# Mutating a nanobody against a HicB-like antitoxin domain protein

The target is a HicB-like antitoxin domain-containing protein from the Patescibacteria group: MVISKPSQIKLSVSITKQGKRYVAYSPALDFVTSGRSETEARKRFAEGVLLFLEGLEEMGTTEEVLKSLGWERERKQWQPPKIVSHSSMSLRIPVAV

The starting binder is a nanobody (VHH) of 123 residues: QVQLQESGGGLVQAGGSLRLSCAASERLDDLAVMGWFRQAPGREREFLAQIRLLGGSTYYAESVKDRTTISRDNAKNTVYLEMNNLNADDTGIYFCAASRFYFKGGPIRAEYWGQGTQVTVSS

This is the structural model for those sequences.
């Protein structure tokens, strides 16, 4: 399957700081990249999405892989899994003493 | 462009061990994952091991995991492969691979490959 027409999709990106690195994670694609700044990590995130989708097309595995990640096809366009909510939870974590 | 240079190949006695090195032209923390593959004559390239460079988690092919270790030295921008108890089936060209992107669910999808280093196991 080839995405033959330019279109925009919205993908969640989670960016965390780990030491001096900014780590970008894609829940919809289950991939990770990083940069030395938030700006670099965001650029690599965009690059990684394109490389991922191009790689799937080259291998002819787009439908198989995207369905396994929860994507759905609507009128010949793949849509990422719907995001129901973003939130945080306060949890007590056992601590070894 | 990231360049990868393997070293440490050569002739090894059956039952012996190998230790391969892969030096990267960039800092390891600018990459997401590095790994090792091998290719025996007449066979397809086979995944052996990978290390996620952020966090250090490792993943091994089932066929070799009990005798194989992948490790890294950030100061030298180098990743290592150690494999013990070698036999003739371990003969082949060993390739280093790297990517700026880590995709869960399988072997590294390499952006960069080394040229390979020959390992020959004699009995």
């Amino acid at each position: 399957m080839v995405i033959s027409k330019p279109s925009q999709i919205k993908l969640s990106v989670s960016i965390t700081k780990q030491g001096k690195r900014y780590v970008a994670y894609s829940p919809a694609l289950d991939f990770v990249t990083s940069g030395r700044s938030e700006t670099e990590a965001r650029k690599r995130f965009a690059e990684g999405v394109l490389l991922f989708l191009e790689g799937l097309e080259e291998m002819g595995t787009t439908e198989e892989v995207l369905k396994s990640l929860g994507w759905e096809r609507e009128r010949k366009q793949w849509q990422p899994p719907k995001i129901v909510s973003h939130s945080s939870m306060s949890l007590r974590i056992p601590v070894a003493v | 462009q990231v360049q990868l240079q393997e070293s440490g190949g050569g002739l090894v006695q059956a039952g012996g061990s190998l230790r391969l090195s892969c030096a990267a032209s960039e800092r390891l923390d600018d990459l997401a994952v590095m790994g090792w593959f091998r290719q025996a004559p007449g066979r397809e390239r086979e995944f052996l091991a990978q290390i996620r460079l952020l966090g250090g988690s490792t993943y091994y092919a089932e066929s070799v995991k009990d005798r194989t270790t992948i490790s890294r030295d950030n100061a030298k921008n180098t990743v290592y492969l150690e494999m013990n108890n070698l036999n003739a089936d371990d003969t082949g060209i060993y390739f280093c691979a790297a990517s700026r992107f880590y995709f869960k669910g399988g072997p590294i999808r390499a952006e960069y490959w080394g040229q390979g280093t020959q390992v020959t196991v004699s009995s």

The site on the target combines strand residues (Arg21, Val23, Tyr25 and Asp30 through Ser34), helical residues (Arg44, Gly48, Leu51, Phe52, Gly55 and Met59) and the loop residues Leu29 and Arg36. Numbering runs sequentially along each chain and follows no antibody scheme. Every mutation is in the nanobody, whose binding loops are CDR1, CDR2 and CDR3.

All structures and binding effects here are computed, not measured. The starting design, which is the first running best, has no reliable predicted position on the target.

## Trial 1

Q: R100M replaces a CDR3 arginine, whose contacts are unknown, with uncharged methionine. Would it be a gain or a loss for binding to the target?

A: A predicted loss. The variant cannot be placed reliably either, so no contact explains the result. Arg100 stays.

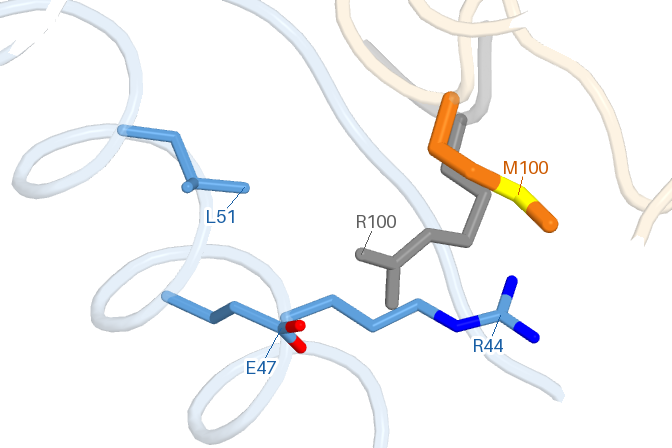
R100M, with the old side chain in gray, the new one in orange and target Arg44, Glu47 and Leu51 in blue. Here and below, any dashes link polar atoms that lie close in one sampled model; the text counts only contacts that most of the models share.

## Trial 2

Q: R27H exchanges a CDR1 arginine with no established partner for a shorter, mostly neutral histidine. Is the variant a stronger binder?

A: No, it is predicted to bind about as well. Its placement remains uncertain, and the mutation is not kept.

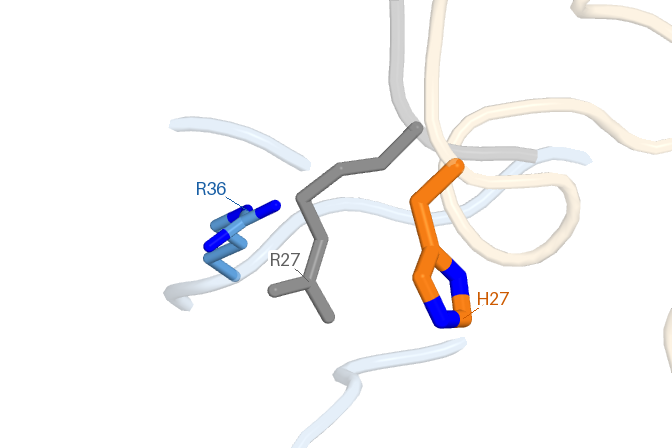
R27H, shown with target Arg36.

## Trial 3

Q: F101L trades an aromatic ring in CDR3, its contacts undefined, for a smaller, branched hydrocarbon. Does it compromise recognition of the target?

A: Yes, predicted recognition is compromised, and Phe101 stays. Both residues are hydrophobic, so the ring's size or shape may matter, though there is no trustworthy structure to confirm this.

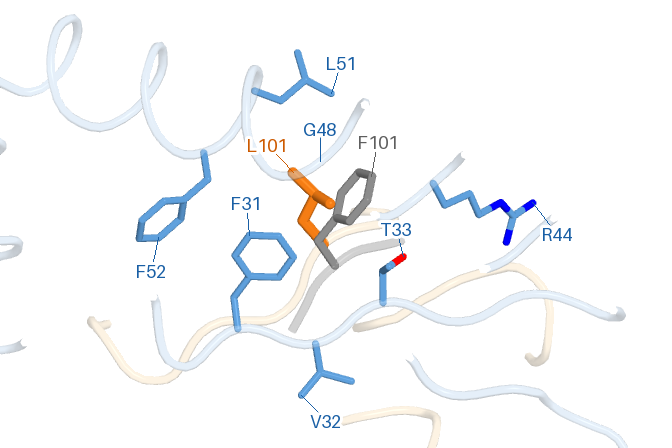
F101L, shown with target residues including Phe31, Gly48, Leu51 and Phe52.

## Trial 4

Q: K104R keeps the positive charge of a CDR3 lysine whose partners are unresolved. Does the variant outperform the running best at binding?

A: No, they are predicted to perform alike. This conservative exchange leaves the binding arrangement unsettled and is dropped.

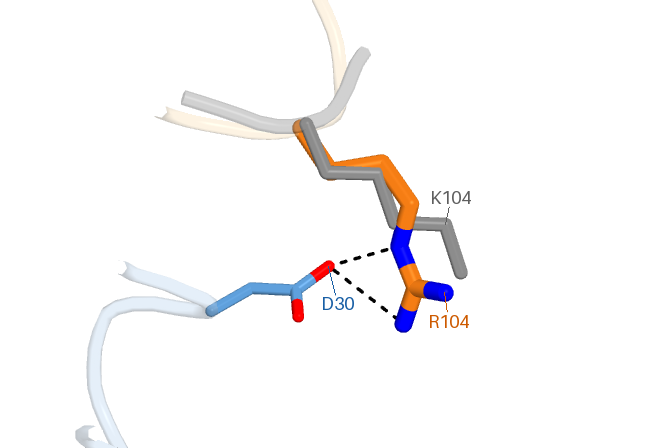
K104R, shown with target Asp30.

## Trial 5

Q: Y102F removes the hydroxyl from a CDR3 tyrosine that has no assignable contacts. Does it hurt the nanobody's binding?

A: No, predicted binding is essentially unchanged. The backbone of Phe102 hydrogen-bonds to that of target Val32. Such a bond needs no hydroxyl, which may be why either ring serves. The running best keeps Tyr102.

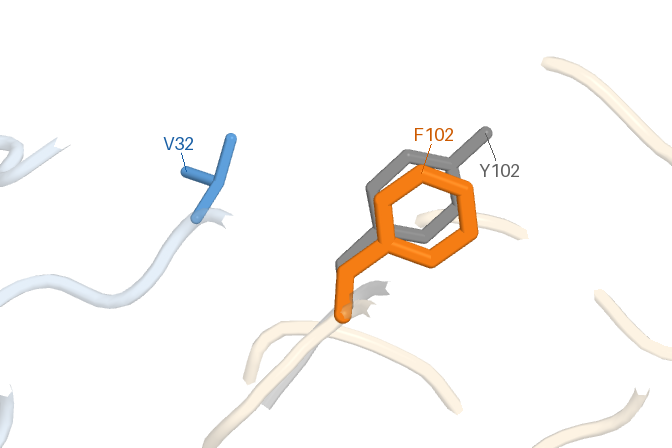
Y102F, shown with target Val32.

## Trial 6

Q: D30Y puts a large, neutral ring in place of the binder's Asp30 in CDR1, whose contacts are uncertain. Would it be a gain or a loss for binding?

A: A loss, by prediction, so the aspartate stays. Either the missing charge or the added bulk could be responsible, but the variant's position is too uncertain to say.

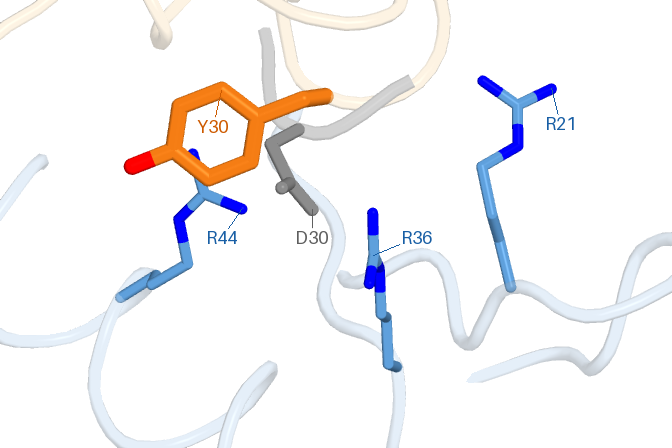
Binder mutation D30Y, shown with target Arg21, Arg36 and Arg44.

## Trial 7

Q: R109M replaces a CDR3 arginine, its partners unknown, with a flexible hydrophobic chain. Is the variant a stronger binder?

A: No, it is expected to bind about as well, and no dependable pose emerges. Removing this charge is apparently not enough to help the starting design, which remains the running best.

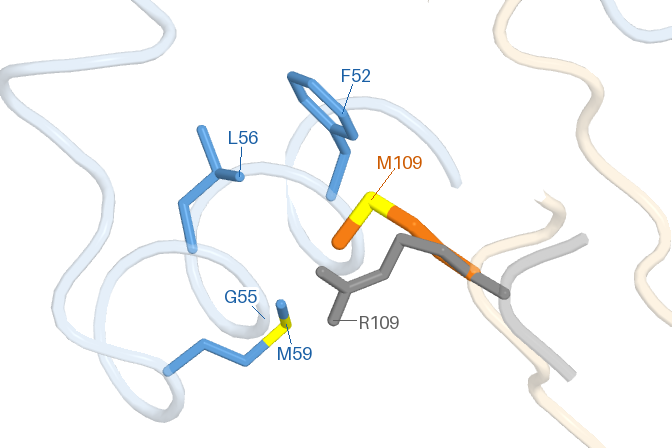
R109M, shown with target Phe52, Gly55, Leu56 and Met59.

## Trial 8

Q: R109K changes the same unplaced arginine to lysine, preserving its charge. Does it compromise recognition of the target?

A: Yes, modelled recognition suffers, and the mutation is dropped. No reliable contacts explain why. Since methionine is tolerated and lysine is not, positive charge alone seems not to be what this position needs.

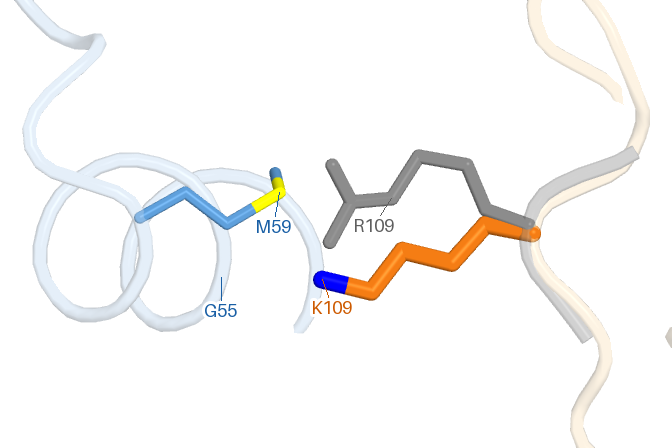
R109K, shown with target Gly55 and Met59.

## Trial 9

Q: G105S adds a small polar side chain to a CDR3 glycine with no defined contacts. Does the variant outperform the running best at binding?

A: Yes, it is predicted to outperform, and G105S is carried forward. Ser105 engages target Asp30 through both backbone and side-chain hydrogen bonding. A hydroxyl suits a carboxylate partner, and replacing flexible glycine may also steady the loop.

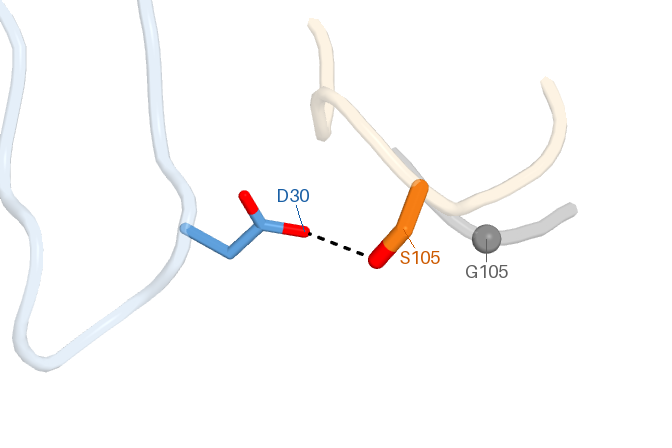
G105S, shown with target Asp30, with the old binder laid onto the new pose.

## Trial 10

Q: K104R is now made with Ser105 present. Lys104 rests against target Tyr25 and Val32 and shares a backbone-to-backbone hydrogen bond with target Asp30. Does the mutation hurt binding?

A: No, computed binding is essentially unchanged. Arg104 preserves these contacts and adds backbone hydrogen bonding with target Asp30. Both residues have a long hydrocarbon stem, which probably provides the packing. Lys104 stays.

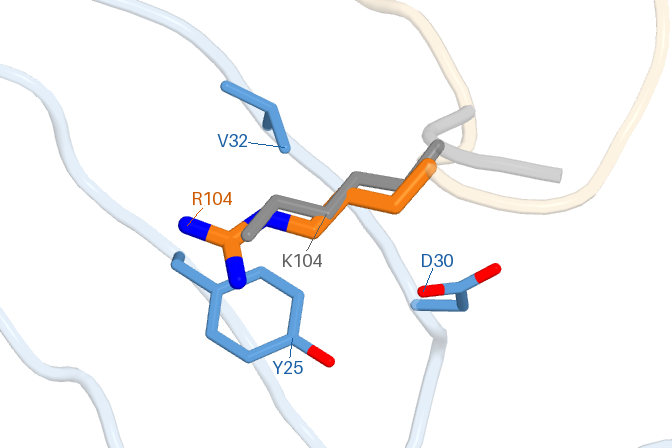
K104R, shown with target Tyr25, Asp30 and Val32.

## Trial 11

Q: L54F enlarges a CDR2 leucine that lies against target Val23 and Ser34. Would it be a gain or a loss for binding?

A: Neither one, in the prediction. Phe54 keeps both partners and also reaches target Val32 and Thr33, while binder Arg100 is no longer close to the like charge of target Arg44. Touching more of the strand surface need not mean binding better, and Leu54 stays.

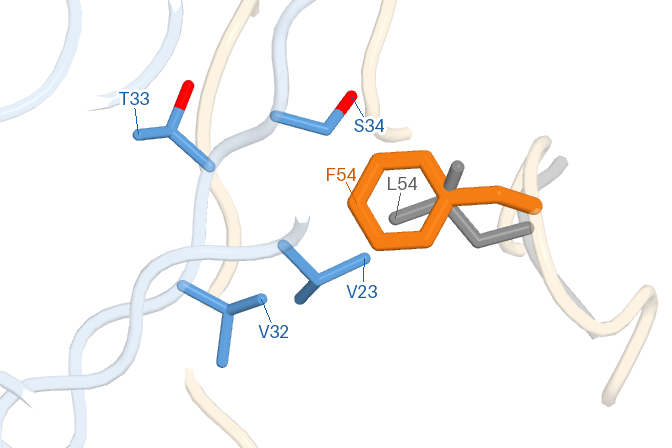
L54F, shown with target Val23, Val32, Thr33 and Ser34.

## Trial 12

Q: D30G removes the side chain of binder Asp30, which forms salt bridges with target Arg21 and Arg36 and has a backbone hydrogen bond with target Arg44. Is the variant a stronger binder?

A: No, it is predicted to be weaker. Gly30 keeps the backbone bond but loses the salt bridges. Binder Leu54 gains contact with target Arg21, but Arg100 loses its salt bridge to target Glu47 and Phe101 leaves target Gly48. Losing an acid beside the target's arginines is the likely cost, so the aspartate stays.

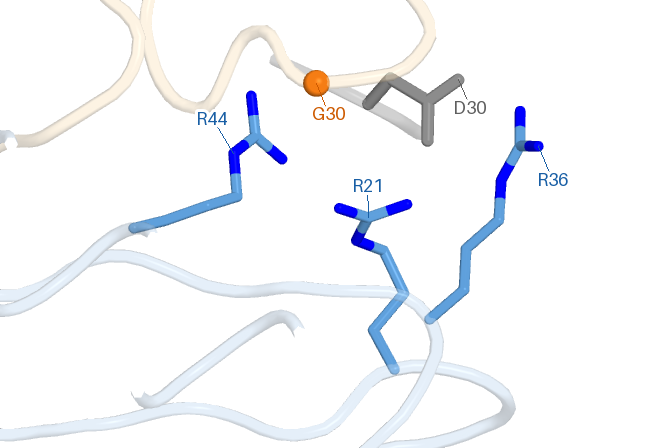
Binder mutation D30G, shown with target Arg21, Arg36 and Arg44.

## Trial 13

Q: S105I puts a branched hydrophobic residue in place of the serine that hydrogen-bonds to target Asp30. Does it compromise recognition of the target?

A: Yes, predicted recognition is compromised. Ile105 gives up target Asp30 and leans on target Leu69. Binder Lys104 loses its packing with target Tyr25 and Val32, Phe101 shifts from target Phe31 to Thr33 and Arg44, and binder Asp29 meets target Arg21. The loop appears to resettle without its polar anchor, so Ser105 stays.

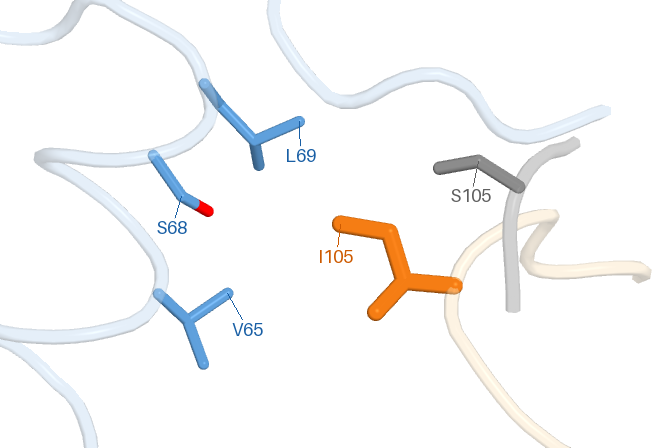
S105I, shown with target Val65, Ser68 and Leu69, with the old binder laid onto the new pose.

## Trial 14

Q: D30Q substitutes a neutral amide for binder Asp30, which pairs with target Arg21 and Arg36 and makes a backbone bond with Arg44. Does the variant outperform the running best at binding?

A: No, it is predicted to underperform and is dropped. Gln30 hydrogen-bonds to target Arg44 but forms no salt bridges. Binder Arg27 is no longer near the like charge of target Arg36, yet that does not compensate. Tyrosine, glycine and glutamine all fare worse than aspartate, which points to a need for negative charge.

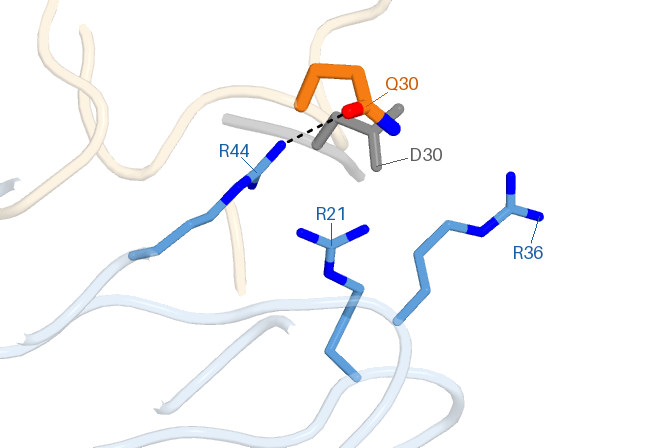
Binder mutation D30Q, shown with target Arg21, Arg36 and Arg44.

## Trial 15

Q: S105A removes only the hydroxyl from Ser105, the hydrogen-bonding partner of target Asp30. Does it hurt the nanobody's binding?

A: Yes, it hurts predicted binding. Ala105 has no lasting target contact, and Lys104 again comes away from target Tyr25 and Val32, although Phe101 picks up target Thr33, Glu47 and Leu51. This suggests that serine contributes through its hydroxyl, beyond merely being stiffer than glycine. Ser105 stays.

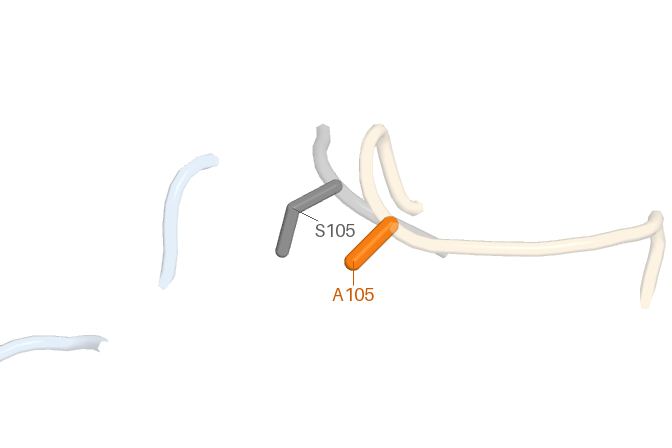
S105A, with the old binder laid onto the new pose and no target residue near enough to draw.

## Trial 16

Q: R109F puts an aromatic ring in place of Arg109, which only grazes target Leu56 and Met59. Would it be a gain or a loss for binding?

A: A large predicted gain, and R109F joins G105S in the running best. Phe109 settles against target Phe52 and Gly55. Binder Phe101 and Glu111 both gain packing with target Leu51, and Lys104 adds backbone hydrogen bonding with target Asp30.

A glycine in a helix leaves a shallow hollow, and a flat, nonpolar ring probably fills this one better than charged arginine or lysine, or flexible methionine. Those last two, however, are tested only without Ser105.

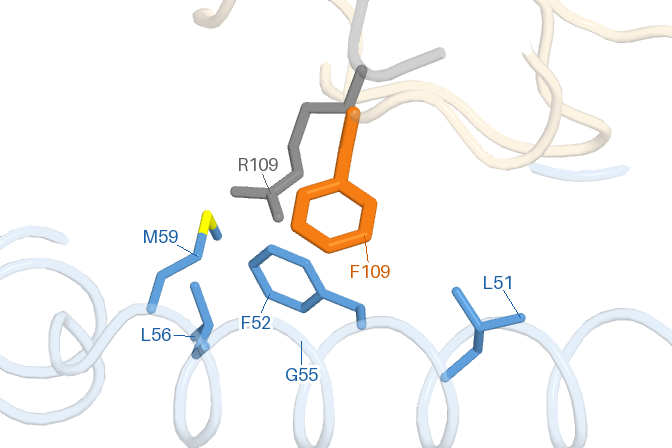
R109F, shown with target Leu51, Phe52, Gly55, Leu56 and Met59.

## Trial 17

Q: A32G removes the methyl group from binder Ala32, a CDR1 residue with no persistent target contact. Is the variant a stronger binder?

A: Yes, it is predicted to be stronger, and A32G is carried forward. Gly32 has no persistent contact either, and binder Leu54 loses its packing with target Ser34, so the contacts do not explain the gain. Extra room or flexibility within the nanobody is one possibility.

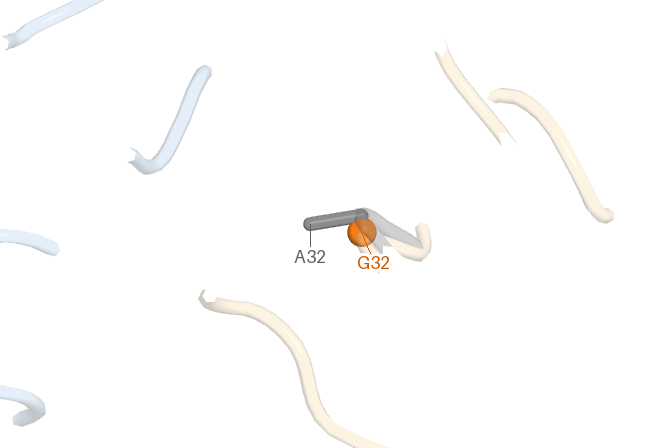
Binder mutation A32G, with no target residue near enough to draw.

## Trial 18

Q: K104R is now made alongside Gly32, Ser105 and Phe109. Lys104 lies against target Tyr25 and Val32 and has backbone hydrogen bonds with target Asp30. Does the mutation compromise recognition?

A: No, predicted recognition is unaffected. Arg104 reproduces the same contacts, again suggesting that the stem and backbone matter more than the form of the charged tip. Lys104 stays.

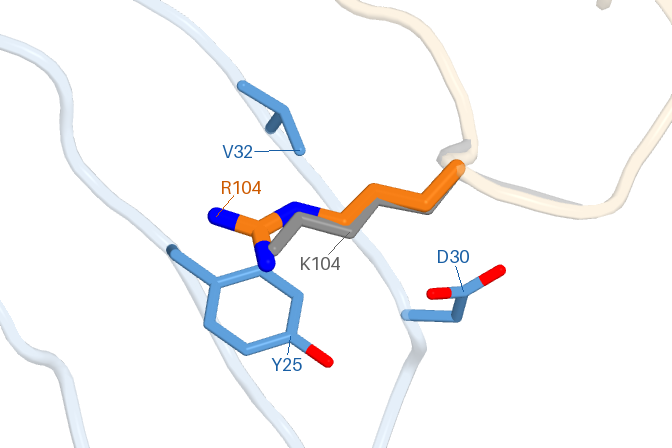
K104R, shown with target Tyr25, Asp30 and Val32.

## Trial 19

Q: S105Y offers a hydroxyl on a large ring in place of Ser105, which at this stage has a backbone hydrogen bond with target Asp30. Does the variant outperform the running best at binding?

A: No, it is predicted to underperform. Tyr105 keeps that bond and presses against target Asp30, which binder Phe103 and Gly106 now contact too. However, Arg100 loses its backbone bond with target Thr33, Lys104 leaves target Val32, and Glu111 leaves target Leu51. The bulky ring probably displaces the loop, so Ser105 stays.

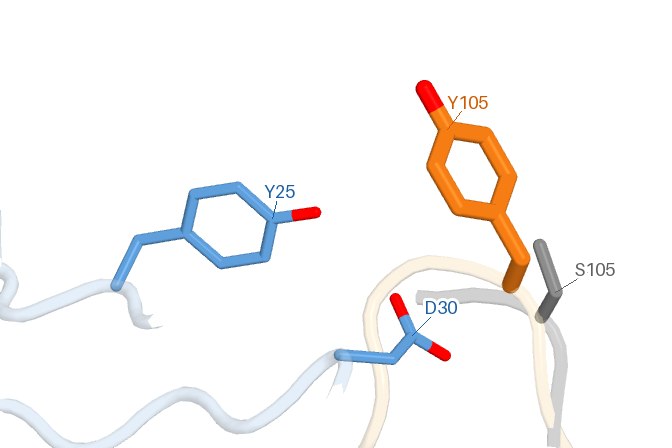
S105Y, shown with target Tyr25 and Asp30.

## What this target wants from a binder

The best design overall is A32G+G105S+R109F, which has a confidently modelled interface and is predicted to bind far better than the start.

Its sequence is: QVQLQESGGGLVQAGGSLRLSCAASERLDDLGVMGWFRQAPGREREFLAQIRLLGGSTYYAESVKDRTTISRDNAKNTVYLEMNNLNADDTGIYFCAASRFYFKSGPIFAEYWGQGTQVTVSS

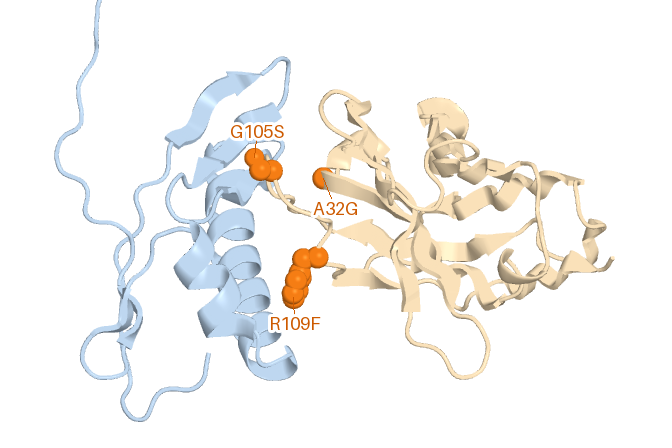
The whole final complex, with the target pale blue, the binder pale orange and the side chains that differ from the start as orange spheres.

The predictions favor an interface carried mainly by CDR3, with aromatic rings covering the target's hydrophobic surface. Binder Phe101 and Phe103 both meet target Phe31 and Phe52, while Phe109 lies across target Leu51, Phe52, Gly55 and Met59. Binder Glu111 adds packing against target Leu51.

Along the target's strand, the predictions favor backbone pairing, with binder Tyr102 bonded to target Val32 and Lys104 to target Asp30. Both positions tolerate conservative replacements. Binder position 105 is stricter and does best with small, polar serine, ahead of glycine, alanine, isoleucine and tyrosine.

In CDR1, the predictions favor an acid at binder position 30, facing the target's arginines, and glycine at position 32, for reasons the contacts leave open. They argue against neutralizing binder Asp30, and against methionine at 100, leucine at 101 or a positively charged residue at 109.